Engineer: This site on a DUF3828 domain-containing protein from Enterobacteriaceae mixes hydrophobic side chains with acidic loops, so a binder has to cover greasy surface while accommodating nearby charges. Ours is an antibody Fv, numbered sequentially along each chain.

Target: MAGHSDPIERAVKFNSWYVNQINKDIFPITDGNEIDKYVTASTMKKLRHAQDPRYADEEFYEADIFLKAQYVGDDWPQNVTAIAGDTDPVCVNVYIAFGKKKDHIVIDCMVKEDNLWKVQSVSAVEFSRNLTIPN

Starting design: VH: EVQLVESGGGLVQPDGSLRLSCAVSGYIVTSEDFMNWIRQAPGKGLEWVASVFDGGDEAYNPSVKGRITISRDDSKNTFYLQMNSLRAEDTAVYYCARQEVEDSGSFIAVWGQGTLVTVSS VL: DIQLTQSPSSLSASVGDRVTITCRASQSVSKNFLIYFNWYQQKPGKAPKLLIYAEDRLDSGVPSRFSGSGSGTDFTLTISSLQPEDFATYYCQQIYFNKSTFGQGTKVEIK

Predicted complex (target, then binder):
Amino acid sequence: MAGHSDPIERAVKFNSWYVNQINKDIFPITDGNEIDKYVTASTMKKLRHAQDPRYADEEFYEADIFLKAQYVGDDWPQNVTAIAGDTDPVCVNVYIAFGKKKDHIVIDCMVKEDNLWKVQSVSAVEFSRNLTIPN
Amino acid sequence: EVQLVESGGGLVQPDGSLRLSCAVSGYIVTSEDFMNWIRQAPGKGLEWVASVFDGGDEAYNPSVKGRITISRDDSKNTFYLQMNSLRAEDTAVYYCARQEVEDSGSFIAVWGQGTLVTVSS
Amino acid sequence: DIQLTQSPSSLSASVGDRVTITCRASQSVSKNFLIYFNWYQQKPGKAPKLLIYAEDRLDSGVPSRFSGSGSGTDFTLTISSLQPEDFATYYCQQIYFNKSTFGQGTKVEIK
Repeated sequence: MAGHSDPIERAVKFNSWYVNQINKDIFPITDGNEIDKYVTASTMKKLRHAQDPRYADEEFYEADIFLKAQYVGDDWPQNVTAIAGDTDPVCVNVYIAFGKKKDHIVIDCMVKEDNLWKVQSVSAVEFSRNLTIPN
Repeated sequence: EVQLVESGGGLVQPDGSLRLSCAVSGYIVTSEDFMNWIRQAPGKGLEWVASVFDGGDEAYNPSVKGRITISRDDSKNTFYLQMNSLRAEDTAVYYCARQEVEDSGSFIAVWGQGTLVTVSS
Repeated sequence: DIQLTQSPSSLSASVGDRVTITCRASQSVSKNFLIYFNWYQQKPGKAPKLLIYAEDRLDSGVPSRFSGSGSGTDFTLTISSLQPEDFATYYCQQIYFNKSTFGQGTKVEIK
């Protein structure tokens, strides 16, 4: 089975790639288009619109949309793990934990676009004290 | 009003160790502040050293990783910088610095007065 | 690695002059996405002091003669009419996902 045909494997691959890009000072939303392999076109259109200075005052993200955090923990790039999954009528939901403690968890809504599993949206499992993270 | 007071600086031999402290006072209690150590070598610019976040997550400048450890003790309202295997290039004034995070910005809002660390050769 | 390059490294100016300092970031700033840009002032023997955060917003109590502009990778600090208390060193800063980088500084000296 090819790796991109499994939504769990794709979600892990995306999050591992994404957090490691951030750690290397590469911001995937603005730096190139490699993220388009992992994230749906509709989501990328929204995020690139929010990046545009003409619309900067219309949309703010108080945490990174994919990591649901204002920082990257030092041990996150080496510790990205799928810990659970479920399915609803829209998504295959994959629960991704960051760090050795596995206490920072996001939920990737995976959908199939052009025969590839891609991230449509990301929800937080729990709130940090100063962050409001959409479920 | 918030004040940050660093202590523990001084003269140390190469390959030696030193622990800096940052006592926080006047602080309105939140556990969401990001605390930083930022250093400045004599006659040079500012260099970020380390940060500690709510929940104990840490980040380090690669130049000091493995030699320097940041920590917090919330019960004492104090932050620490443990410095090991010190080198001449670690000679600097070390500032404790409170980073604030808002919906439109993140910045160092409060700085301590600094404490001088001198690594003699 | 993220690098911030300030220009000039130093300048001499008279009271009343318009002063412009630039900073170029190797990684684009995006305040909507946790990539922030700030300016600080430091006088000899003192800790730095925040001047401008979020690229162009003055910190409380900072005189209106200070302004910030720019976006993406190129930023400017302007002092519209230099005052005696403005002779100092100025630093740009980028905060990128909790990692902080400072420019090398620009020293503004009396002519």

Analyst: Every structure and outcome here is computed, and none has been confirmed by experiment.

Engineer: What happens with light-chain Phe97 to Met, in CDR-L3?

Analyst: The mutant is predicted to bind far worse. Phe97 rests against target Ile22, Phe27 and Asp64, whereas with Met the antibody cannot be placed reliably. A flexible chain may be a poor substitute for the flat ring.

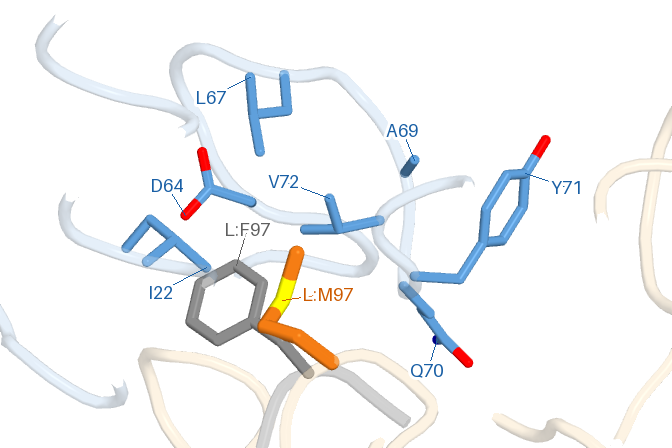
Light-chain Phe97 (gray) to Met (orange), with target residues including Ile22, Asp64 and Tyr71 in blue. These views use one predicted model apiece and draw its polar contacts as dashes; a bond that most other predictions lack is treated as absent in the text.

Engineer: And light-chain Phe97 to Leu?

Analyst: That is also computed to be strongly unfavorable, so the starting design remains the incumbent. Again no dependable complex emerges, which suggests that hydrophobicity alone is insufficient here.

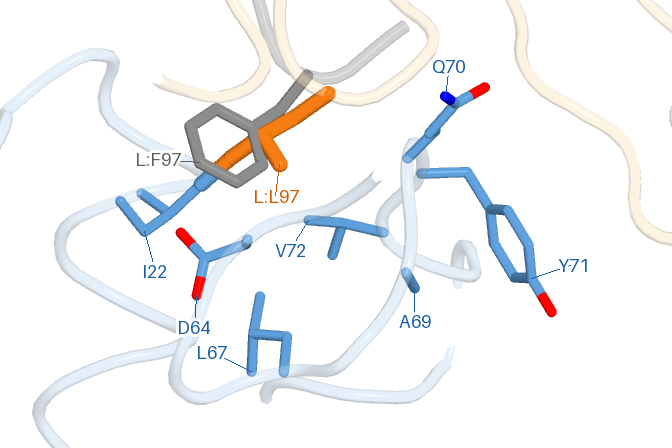
Light-chain Phe97 to Leu, near target Ile22, Asp64 and Tyr71.

Engineer: What about heavy-chain Asp54 to Pro, in CDR-H2?

Analyst: It is predicted to bind better and becomes the incumbent. Asp only grazes target Tyr71, while Pro lies against it and hydrogen-bonds to it through the backbone. Heavy-chain Asp57 and Tyr60 also gain hydrogen bonds to target Trp76 and Asp74, respectively. Proline restricts the backbone and may hold the loop in a shape that fits.

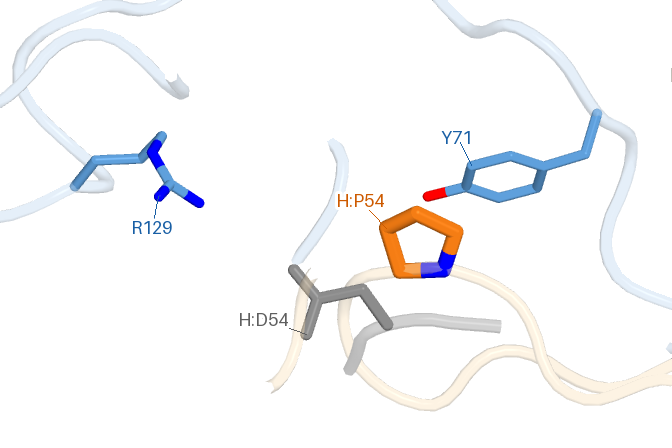
Heavy-chain Asp54 to Pro, with target Tyr71 and Arg129.

Engineer: How does heavy-chain Phe34 to Gln fare, in CDR-H1?

Analyst: The mutation is computed to be unfavorable. Phe leans on target Gln70, but Gln finds no lasting partner, and heavy-chain Pro54 loses its packing against target Tyr71. The polar amide probably cannot replace the ring's broad surface.

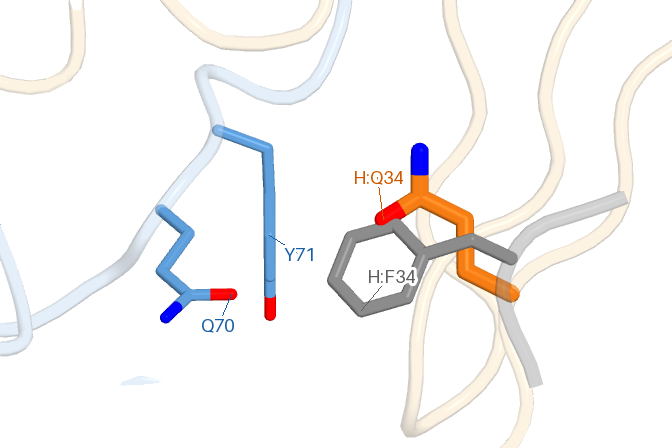
Heavy-chain Phe34 to Gln, with target Gln70 and Tyr71.

Engineer: Suppose we combine heavy-chain Phe53 to Lys and Pro54 to Val with light-chain Leu34 to Met, in CDR-L1?

Analyst: This mutant is predicted to bind worse. Lys53 still meets target Tyr71, and Met34 keeps Leu's contacts with target Ala63 and Gln70 while adding Asp64. Val54, however, loses proline's hold on Tyr71. That is a plausible cause, though the combination prevents assigning blame.

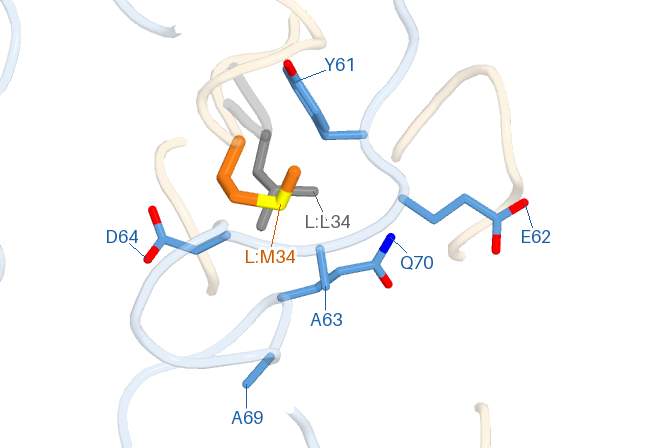
Light-chain Leu34 to Met, near target Ala63, Asp64 and Gln70.

Engineer: What does heavy-chain Pro54 to Leu do alone?

Analyst: Predicted binding is worse. Leu retains the backbone hydrogen bond to target Tyr71 but no longer nestles against it, so that bond seems to be only part of what proline offers.

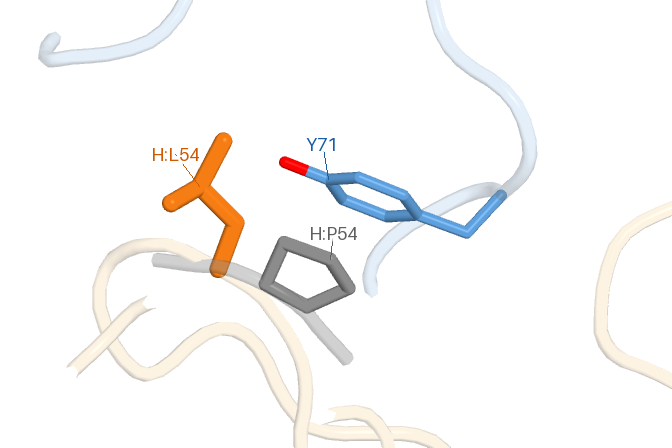
Heavy-chain Pro54 to Leu, beside target Tyr71.

Engineer: And reversing a CDR-H2 charge, heavy-chain Asp57 to Lys?

Analyst: The reversal is computed to be unfavorable. Asp57 sits near target Asp75 and Asp103, so a positive charge looks attractive. Yet Asp hydrogen-bonds to and packs against target Tyr71 and Trp76, and Lys keeps only the Tyr71 packing. Heavy-chain Phe53 and Pro54 lose contacts with Tyr71 too. Those specific interactions apparently outweigh the repulsion.

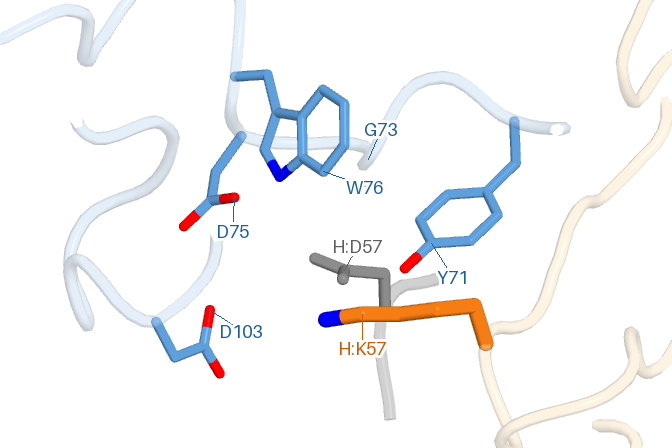
Heavy-chain Asp57 to Lys, among target Tyr71, Asp75, Trp76 and Asp103.

Engineer: What about heavy-chain Pro54 to Ile?

Analyst: It is predicted to bind much worse, so Pro stays. Ile makes no consistent contact with Tyr71 or any other target residue, and heavy-chain Asp57 loses its hydrogen bond to target Trp76. Branching next to the backbone may distort the loop.

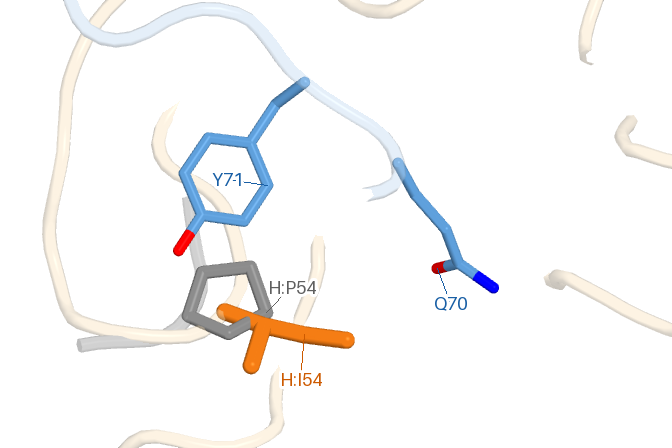
Heavy-chain Pro54 to Ile, with target Gln70 and Tyr71.

Engineer: Take heavy-chain Phe53 to Gly, heavy-chain Asp103 to Ala in CDR-H3, and light-chain Phe97 to His together.

Analyst: The set is computed to be highly unfavorable. It removes a negative charge near target Glu62, but also the phenyl rings lying against target Tyr71 and Ile22. The modelled complex is too uncertain to show new contacts, and the individual effects cannot be separated.

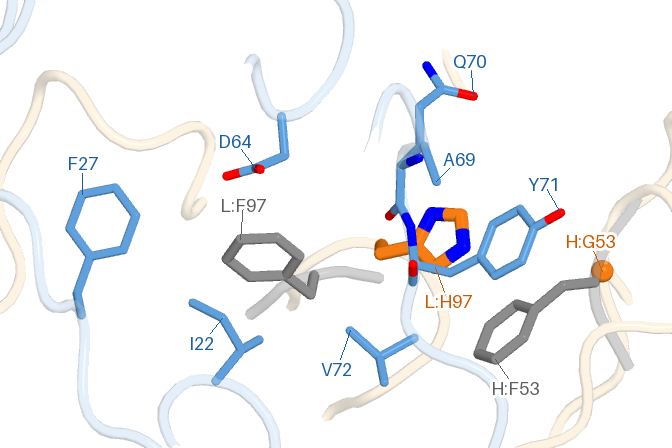
Light-chain Phe97 to His and heavy-chain Phe53 to Gly, overlaid on the earlier design's pose near target Ile22, Phe27, Asp64 and Tyr71.

Engineer: How about light-chain Gln27 to Asp and Phe33 to Tyr in CDR-L1, plus Tyr96 to Leu in CDR-L3?

Analyst: Together they are predicted to bind far worse. Asp27 loses Gln's faint contact with a target loop bearing Asp25 and Asp31. Tyr33 gains hydrogen bonds to target Tyr18 and Asp64 but gives up packing against target Phe27 and Tyr61. Leu96 trades target Ile22 for Phe27 and loses a hydrogen bond to the target Ile26 backbone. No single mutation can be blamed, but the new hydrogen bonds evidently do not compensate.

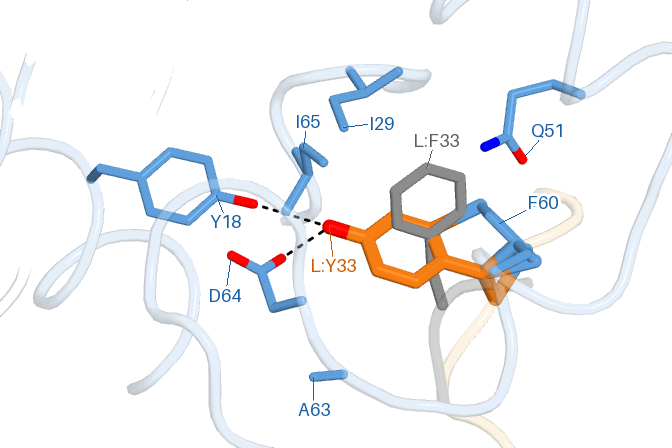
Light-chain Phe33 to Tyr, near target Tyr18, Ile29, Gln51 and Asp64.

Engineer: What happens with light-chain Phe97 to Tyr?

Analyst: This mutation is computed to be favorable and joins heavy-chain Pro54 in the incumbent. The ring still lies against target Ile22, Asp64 and Tyr71, though not Phe27, and Tyr adds a hydrogen bond to Asp64. Its hydroxyl probably satisfies the carboxylate while preserving the aromatic fit.

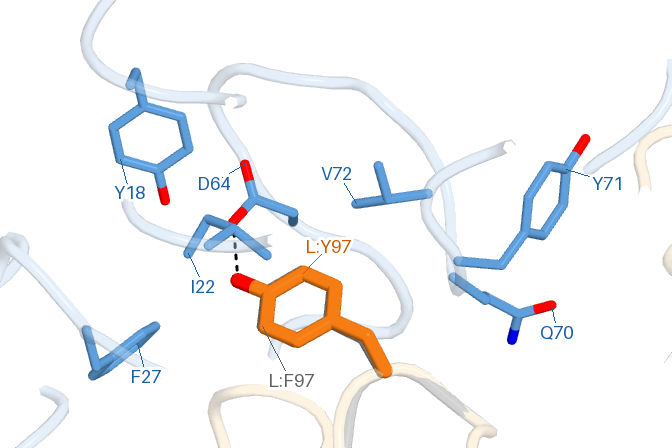
Light-chain Phe97 to Tyr, among target Ile22, Phe27, Asp64 and Tyr71.

Engineer: And heavy-chain Gly56 to Asp, in CDR-H2, with light-chain Tyr96 to Phe and Asn98 to Ser, in CDR-L3?

Analyst: The mutant is predicted to bind better, and all three are carried forward. Phe96 keeps target Ile22 and Asp25 and adds Ile26 and Phe27. Ser98 preserves Asn's hydrogen bond to the target Gln70 backbone. Asp56 brushes target Lys101 where Gly had no stable contact, and the neighboring heavy-chain Gly55 backbone now hydrogen-bonds to that lysine. Broader hydrophobic packing may help, but the credit belongs to the set.

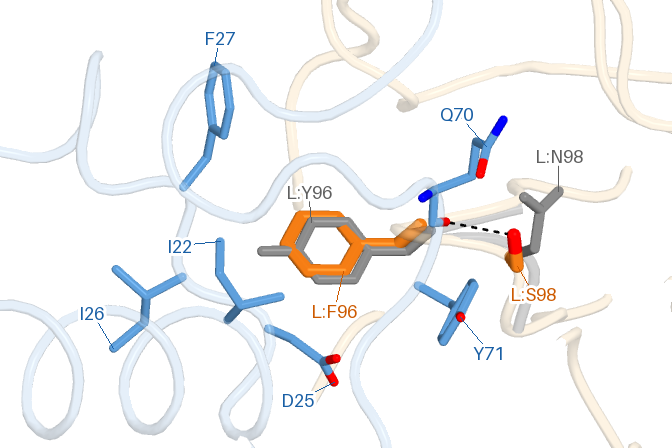
Light-chain Tyr96 to Phe and Asn98 to Ser, with target Ile22, Asp25, Ile26, Phe27 and Gln70.

Engineer: What does light-chain Tyr97 to Asn do?

Analyst: It is computed to be very unfavorable. In the incumbent, Tyr97 touches target Ile22, Phe27 and Asp64 and hydrogen-bonds to Asp64. Asn keeps only Ile22 of these, meeting target Tyr71 and Val72 instead. It is presumably too short to span the same space.

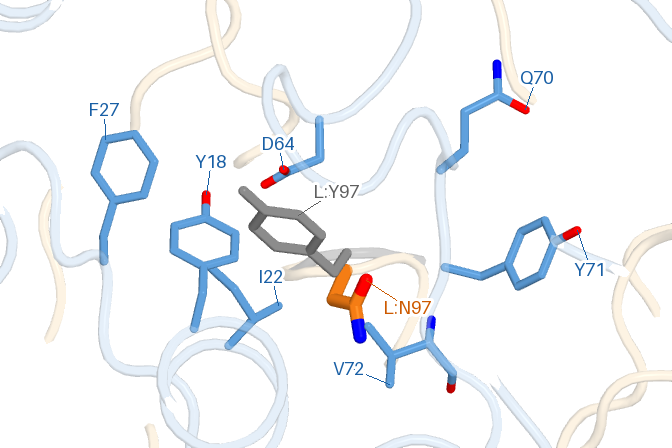
Light-chain Tyr97 to Asn, near target Ile22, Asp64, Tyr71 and Val72.

Engineer: And heavy-chain Phe34 to Glu with light-chain Phe33 to Tyr and Tyr97 to Thr?

Analyst: Predicted binding is far worse, with no trustworthy arrangement of the complex. The mutations remove the rings that meet target Tyr71 and Asp64 and add a hydroxyl to the one against target Phe27 and Ile29. Lost aromatic packing could explain it, but the cause is not isolated.

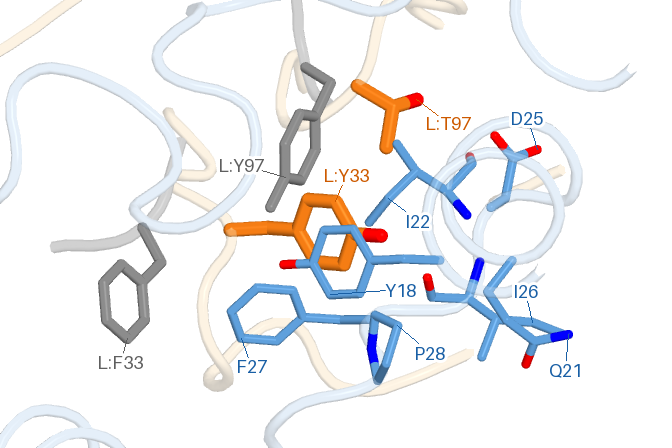
Light-chain Phe33 to Tyr and Tyr97 to Thr, overlaid on the earlier design's pose near target Tyr18, Ile22 and Phe27.

Engineer: Which design comes out best overall?

Analyst: The one carrying heavy-chain Asp54 to Pro and Gly56 to Asp, with light-chain Tyr96 to Phe, Phe97 to Tyr and Asn98 to Ser. It is predicted to bind far better than the start, and its interface is modelled with confidence.

Final design: VH: EVQLVESGGGLVQPDGSLRLSCAVSGYIVTSEDFMNWIRQAPGKGLEWVASVFPGDDEAYNPSVKGRITISRDDSKNTFYLQMNSLRAEDTAVYYCARQEVEDSGSFIAVWGQGTLVTVSS VL: DIQLTQSPSSLSASVGDRVTITCRASQSVSKNFLIYFNWYQQKPGKAPKLLIYAEDRLDSGVPSRFSGSGSGTDFTLTISSLQPEDFATYYCQQIFYSKSTFGQGTKVEIK

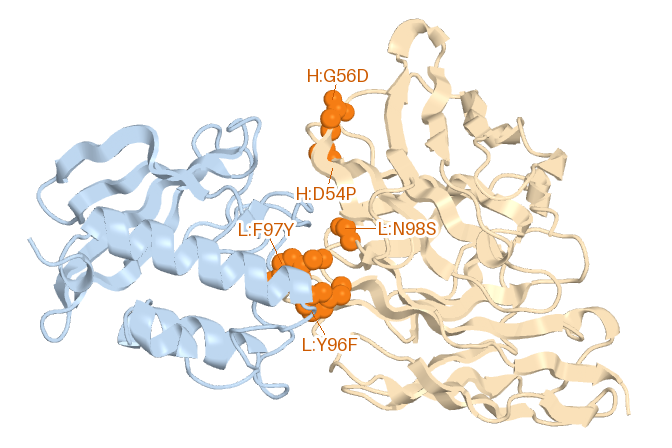
The whole final complex, with the target pale blue, the binder pale orange and side chains that differ from the start as orange spheres.

Engineer: So what does this target want from a binder?

Analyst: The predictions favor aromatic packing supported by well-placed hydrogen bonds. Light-chain position 97 prefers a six-membered ring, best of all Tyr, which reaches target Asp64. Light-chain Phe33 and Phe96 cover the patch around target Phe27, though neither is varied alone. Around target Tyr71, the favored heavy-chain residues are an aromatic Phe34, a rigid Pro54 and a hydrogen-bonding Asp57. The predictions argue against Met, Leu or Asn at light-chain 97, Gln at heavy-chain 34, branched aliphatic side chains at heavy-chain 54, and swapping heavy-chain Asp57 for Lys merely because the nearby target surface is acidic.